Researcher: The binder, an antibody Fv, covers a largely helical surface of ribosome-binding factor A from Gammaproteobacteria, where nonpolar side chains lie among arginines.

The target is: MRSRQRLYQRPKHFGRELRVADFIQKELADLLRNKVRDPRINASELSVPEVKVSRDLAYADVYVARFLEHPTPTDPTDETVLDVLQRAAGFFRSELAARHSMRTTPELRFHLDRTEAEARRIEELLAQVRRA

The starting binder is: VH: QVQLQQPGTDLVKPGASVKLSCKASGYIIEDYPIHWVKQRPGQGLEWIGNILALLNIINQNEKFKNKATLTVDKSSSTAYMHLSSLTSEDSAVYYCAIKQDSLNYWGQGTTLTVSS VL: DIVMTQSQKFMSTSVGDRVSVTCKASQNVGNLVAWYQQKPGQSPKALIYSASNRHSGVPDRFTGSGSGTDFTLTISDVQSEDLTEYFCEQYSSSLSTFGGGTKLEIK

A model of the two together, with the target as the first chain:
Amino acid sequence: MRSRQRLYQRPKHFGRELRVADFIQKELADLLRNKVRDPRINASELSVPEVKVSRDLAYADVYVARFLEHPTPTDPTDETVLDVLQRAAGFFRSELAARHSMRTTPELRFHLDRTEAEARRIEELLAQVRRA
Amino acid sequence: QVQLQQPGTDLVKPGASVKLSCKASGYIIEDYPIHWVKQRPGQGLEWIGNILALLNIINQNEKFKNKATLTVDKSSSTAYMHLSSLTSEDSAVYYCAIKQDSLNYWGQGTTLTVSS
Amino acid sequence: DIVMTQSQKFMSTSVGDRVSVTCKASQNVGNLVAWYQQKPGQSPKALIYSASNRHSGVPDRFTGSGSGTDFTLTISDVQSEDLTEYFCEQYSSSLSTFGGGTKLEIK
């Protein structure tokens, strides 16, 4: 076994939850863009700014941000989008497992990240304010 | 309790089409992928494809691309597989199944006979 | 397509024996392999998922093992009702495939 105790060398498992989080973030974005065909899930209006994976790799907390450039009354609510994603969590977990032959894939828990939506709303309001 | 109900037999002529049904109970049909599997007499299992209505996702074996069309009717909780341009090679038992960790809920299968 | 090969179509065994059914994938499928039992005239029954996890209600004598490309279903203390057909399945991609099947027969 090549266990190393060098000051600046990290054990492979030390960053494993971070590497899994990066993988999930990237692959979920791809799945949303290229696999999902439901109009409630529009990849151009969704992002996954953050994924947090538990140290035991049992859970992944997936933060989803949504921004509608031109909202309409027929657009689904944030809560509807979150509900669809959470109901599909088992499907996404299976697709992630297929893309990375890992022994286990974390269970997905979806959350709404309002931070980017607030920032974009402020930027939009500032763009509407014209100063001569 | 999850159950998938399929008609037991269907007899059709070559060149015709047929729409095989798979009625689900005990769960919300749109929330789980429904898989279709073909088994010719004395032969193994052949995966045809699946459909997840919740996200409008269909995956299909290329061999069946021009043979089978998968749909779900949410109001009747019924999945359908439409088989076109039937030949004797389409004579088989066709199963529907639901995947959770594996294909752990199966219909009883429909025996399709294509006879001239 | 990922090909799943069960090299022996028939295997002879006796009640009380230990028998192993093998399945080889044409490429790395991780542990995303399931095993099914099918009795004549019946639908397949899921035995094993994720290569080694037994489904609820499946007897302890059924054991799955392997990862990558080589997978094994082992039946210890074979019972008469186990003398039937077994299929492996890979689901490592959006396109699932089954092995050709292995029939266990009385020796």

Modeller: All structures and binding effects here are computed, with none tested by experiment. Numbering is sequential along each chain. Binder residues are marked heavy or light, and the rest are the target's. Each step is compared with the reference, the best design so far.

Researcher: Light Gly30 and Ser93 graze target Ser101 and Ala98, respectively. Would you expect tyrosine in place of light Gly30 and threonine in place of light Ser93 to destabilise the complex?

Modeller: Yes, it is likely much destabilised. No reliable pose emerges, so crowding by tyrosine is only a guess.

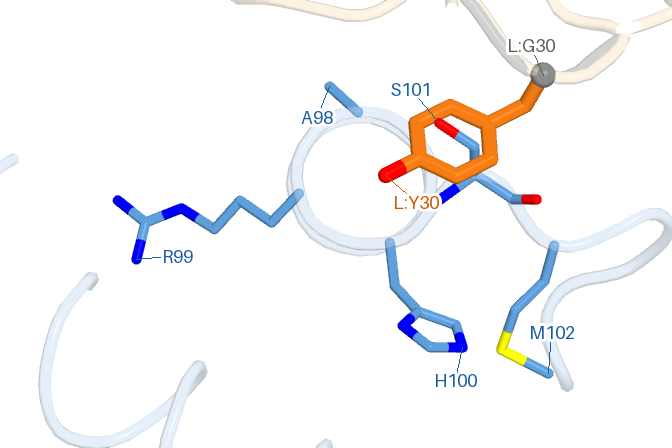
Tyrosine (orange) in place of light Gly30 (gray), near target Ala98 to Met102 (blue). In every panel, a dashed line is a polar contact in that particular model; the text counts only contacts that most of the models share.

Researcher: In CDR-H2, heavy Leu55 nestles against target Val36, Ala88, Phe91 and Phe92, while light Ser94 in CDR-L3 hydrogen-bonds to Lys35. With threonine and isoleucine in their respective places, is binding expected to hold, rise or fall?

Modeller: It likely falls sharply, with no dependable pose. Threonine may be too short and polar for that patch.

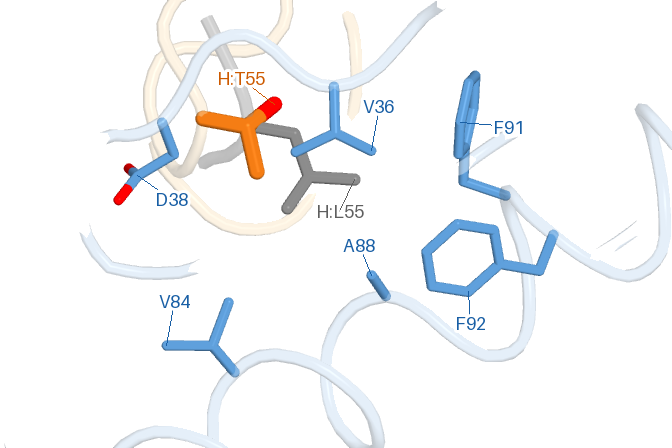
Threonine in place of heavy Leu55, near target Val36, Ala88 and Phe91.

Researcher: Heavy Leu54 touches target Val84, Arg87 and Ala88, and its backbone hydrogen-bonds to Arg40. Light Leu32 meets Ala97. Would proline in place of heavy Leu54 and phenylalanine in place of light Leu32 cost grip?

Modeller: Yes, the predicted grip loosens greatly. The pose is uncertain, but proline could distort CDR-H2.

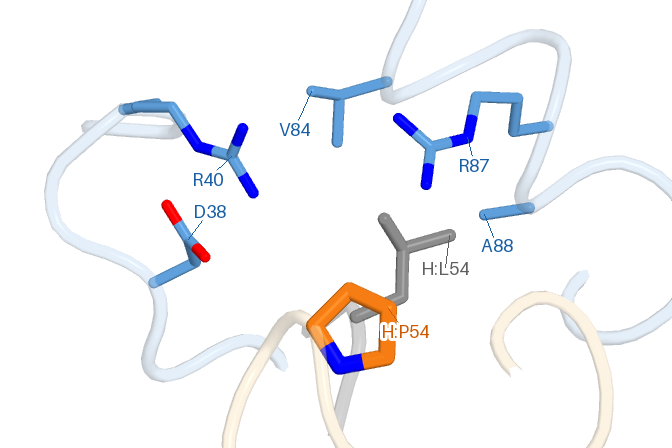
Proline in place of heavy Leu54, near target Arg40, Arg87 and Ala88.

Researcher: Heavy Ile28 brushes target Arg87, and light Asn28 brushes Ser101. Do serine and aspartate in their respective places make a stronger predicted binder?

Modeller: No, it is predicted to be far weaker, with no settled pose. Such marginal contacts do not explain this.

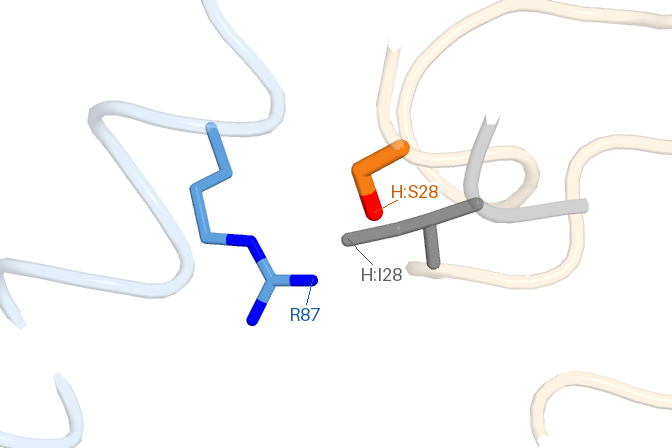
Serine in place of heavy Ile28, near target Arg87.

Researcher: In CDR-L1, light Gly30 skims target Ser101 and light Leu32 rests on Ala97. Would asparagine in place of the glycine and aspartate in place of the leucine be a step backward?

Modeller: No, a predicted step forward, and this becomes the reference. Light Asn30 grazes Ala98, and light Asp32 lies against it. In CDR-H3, heavy Gln100 gains contact with Gly90 and a hydrogen bond to the Phe91 backbone, and heavy Asp101 hydrogen-bonds to Ser94. The benefit may come from the binder settling differently.

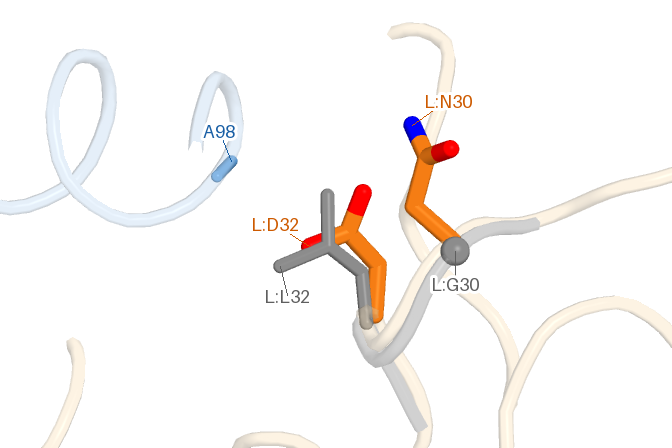
Aspartate in place of light Leu32 and asparagine in place of light Gly30, near target Ala98.

Researcher: Light Asn31 just reaches target Ser101. Could histidine in its place, with leucine in place of light Asp32 against Ala98, tighten the modelled hold?

Modeller: Yes, a tighter hold is predicted, and both replacements stay. Light His31 lies against Arg103, and light Leu32 keeps the Ala98 contact. Histidine offers more surface, and leucine probably suits alanine's methyl group better than a charge does.

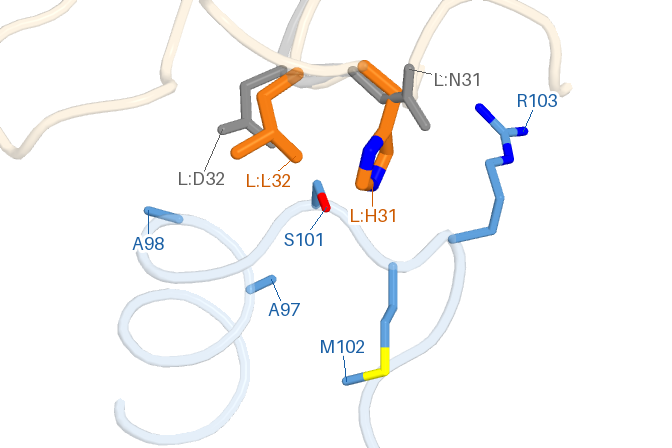
Histidine in place of light Asn31 and leucine in place of light Asp32, near target Ala98 and Arg103.

Researcher: Neither heavy Pro33 nor light Val33 consistently touches the target. Would you expect tyrosine and leucine in their respective places to destabilise the complex?

Modeller: No, it is likely stabilised, and both join the reference. Heavy Tyr33 meets Phe91, plausibly a useful aromatic pairing, while light Leu33 makes no lasting contact. Heavy Asp101 gains a salt bridge to Arg93. Heavy Leu55 gains Asp38 but loses Val36 and its backbone bond to Arg37, and heavy Leu54 loses Val84.

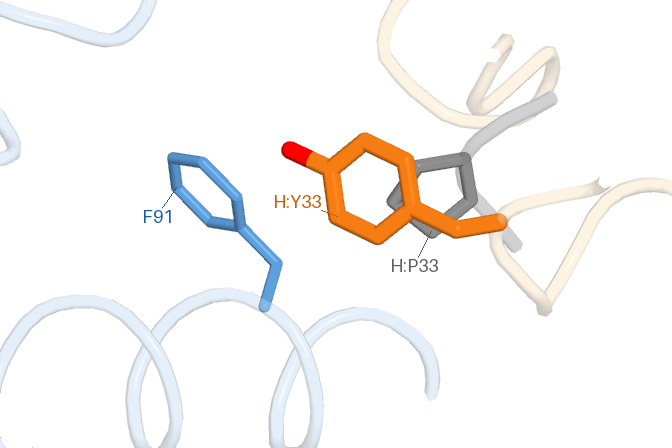
Tyrosine in place of heavy Pro33, near target Phe91.

Researcher: Heavy Glu30 forms a salt bridge with target Arg87, and light Ser52 hydrogen-bonds to Arg103. With aspartate and glycine in their respective places, should we expect binding to be kept, gained or lost?

Modeller: Likely kept at about the same level, so the reference stands. Both new residues only graze their arginines, suggesting neither interaction is essential.

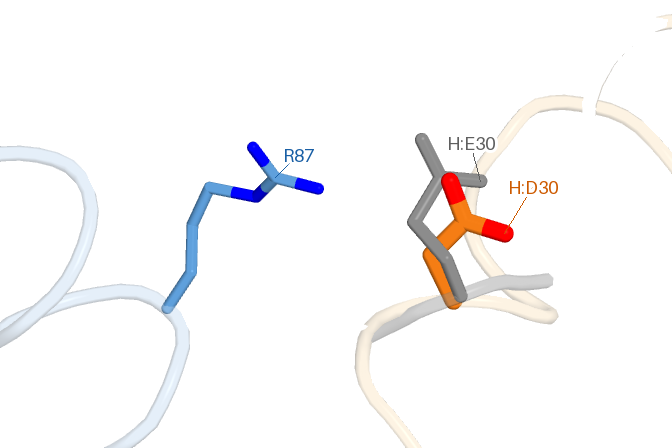
Aspartate in place of heavy Glu30, near target Arg87.

Researcher: Heavy Leu55 sits against target Asp38, Ala88 and Phe91, and heavy Asp101 pairs with Arg93. With serine in place of each, would the binder lose grip?

Modeller: Yes, its predicted grip loosens drastically, leaving no credible pose. Serine probably supplies neither the nonpolar bulk nor the charge.

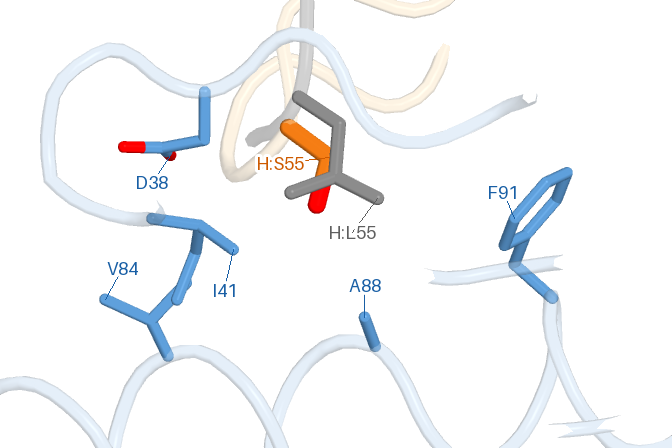
Serine in place of heavy Leu55, near target Asp38, Ala88 and Phe91.

Researcher: Heavy Leu52 contacts target Phe91, and heavy Gln100 contacts Gly90. Is stronger binding expected with isoleucine in place of the leucine and arginine in place of the glutamine?

Modeller: No, weaker binding is predicted. Heavy Arg100 still meets Gly90, but heavy Ile52 scarcely reaches Phe91 and heavy Leu55 loses Asp38. Branching nearer the backbone may spoil the fit against Phe91.

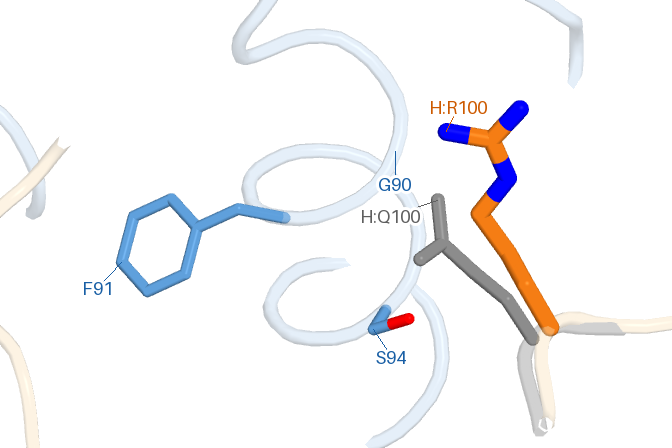
Arginine in place of heavy Gln100, near target Gly90, Phe91 and Ser94.

Researcher: Heavy Glu30 pairs with target Arg87, and light Asn30 now hydrogen-bonds to the target's His100 backbone. Would arginine and serine in their respective places be a setback?

Modeller: Yes, predicted binding worsens severely, without a trustworthy pose. Arginine may repel Arg87, and serine may be too short for the hydrogen bond.

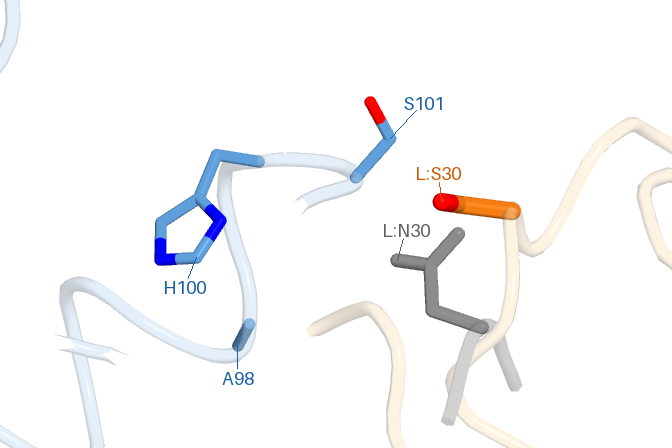
Serine in place of light Asn30, near target His100 and Ser101.

Researcher: Could that same serine in place of light Asn30 tighten the hold alongside methionine in place of heavy Leu55, which touches target Asp38, Ala88 and Phe91?

Modeller: No, the modelled hold is far looser. Heavy Met55 touches Val36, Asp38 and Ala88 but gives up Phe91, and heavy Leu54 loses its bond to Arg40. Light Ser30 merely brushes His100 and Ser101. Either replacement could be responsible.

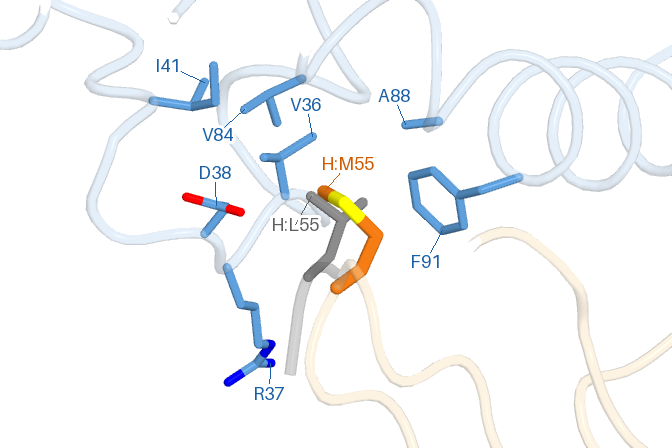
Methionine in place of heavy Leu55, near target Val36, Asp38, Ala88 and Phe91.

Researcher: Heavy Asp31 lies against target Arg87 in a salt bridge. Would you expect glutamine in its place, with arginine in place of heavy Leu55 beside Ala88 and Phe91, to destabilise the complex?

Modeller: Yes, it is likely greatly destabilised, and no clear pose appears. Removing a charge pair and pushing a charge into a mostly nonpolar patch could both hurt.

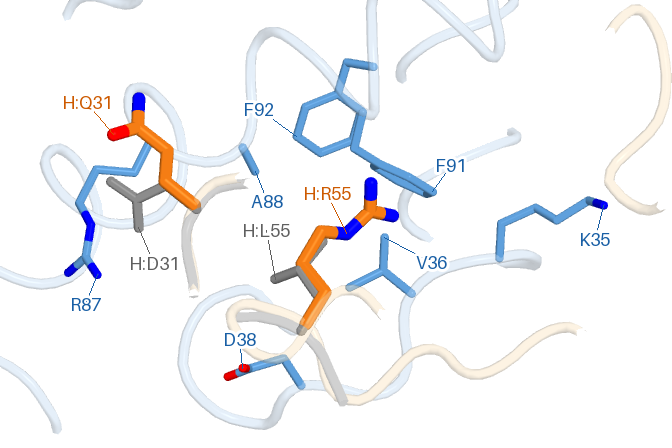
Arginine in place of heavy Leu55 and glutamine in place of heavy Asp31, near target Arg87, Ala88 and Phe91.

Researcher: Heavy Leu54 touches target Arg40, Arg87 and Ala88, and heavy Gln100 covers Gly90. With asparagine and aspartate in their respective places, is the variant expected to keep, gain or lose binding?

Modeller: Likely to lose a great deal. The pose is unresolved, though asparagine may be a poor substitute for leucine's nonpolar surface.

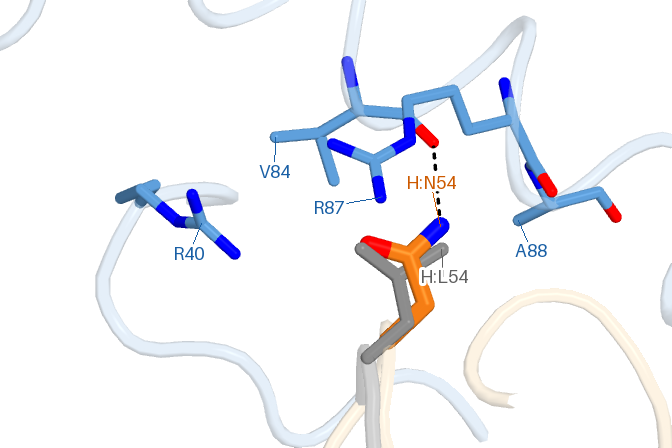
Asparagine in place of heavy Leu54, near target Arg40, Arg87 and Ala88.

Researcher: Heavy Leu52 leans on target Phe91, while heavy Ser102 has no consistent partner. With phenylalanine and tyrosine in their respective places, would the binder lose grip?

Modeller: No, its predicted grip tightens, and both are kept. Heavy Phe52 reaches Ala88 as well as Phe91, and heavy Tyr102 lies against Glu107 and hydrogen-bonds to it. Both rings probably fill spare space, though their contributions cannot be separated.

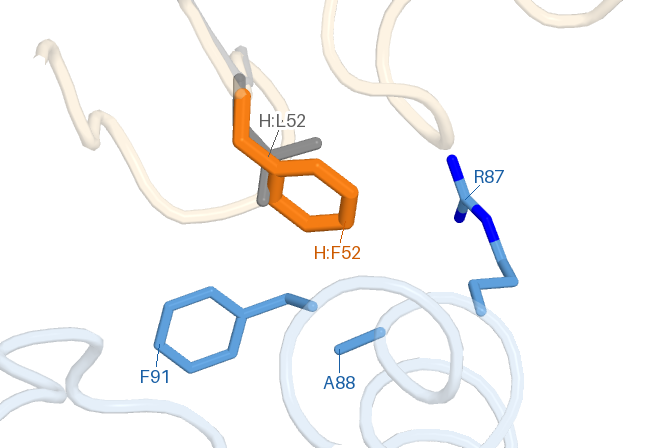
Phenylalanine in place of heavy Leu52, near target Arg87, Ala88 and Phe91.

Researcher: Which design is best overall?

Modeller: That one, predicted to bind far better than the start: VH: QVQLQQPGTDLVKPGASVKLSCKASGYIIEDYYIHWVKQRPGQGLEWIGNIFALLNIINQNEKFKNKATLTVDKSSSTAYMHLSSLTSEDSAVYYCAIKQDYLNYWGQGTTLTVSS VL: DIVMTQSQKFMSTSVGDRVSVTCKASQNVNHLLAWYQQKPGQSPKALIYSASNRHSGVPDRFTGSGSGTDFTLTISDVQSEDLTEYFCEQYSSSLSTFGGGTKLEIK

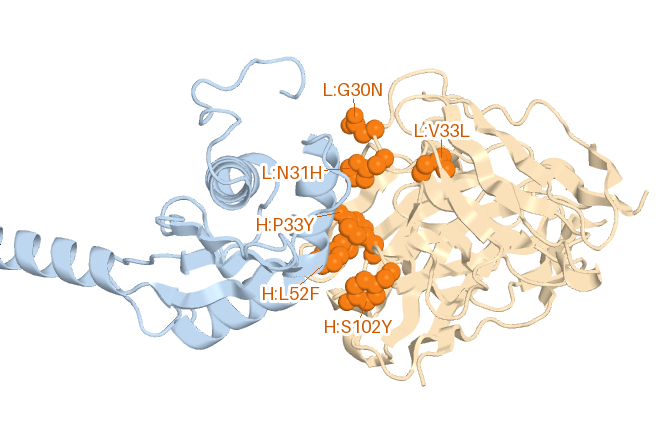
The final complex, with the target pale blue, the binder pale orange and side chains that differ from the start as orange spheres.

Researcher: What does this target want from a binder?

Modeller: The predictions favor nonpolar cover over target Ala88 and Phe91, from aromatic heavy Tyr33 and Phe52 and aliphatic heavy Leu54, Leu55 and Ile57. Around it they favor acids facing arginines: heavy Glu30 and Asp31 at Arg87, and heavy Asp101 at Arg93. Hydrogen-bonding side chains extend the interface, with heavy Tyr102 at Glu107, and light Asn30 and His31 at the backbone of target His100 and Met102. Light Leu32 covers Ala97 and Ala98, and heavy Gln100 covers Gly90.

Replacements come in pairs here, so individual blame is tentative. Still, the predictions argue against replacing heavy Leu54 or Leu55, shortening light Asn30 to serine, putting a charge in place of heavy Gln100, or facing target Arg87 with another arginine.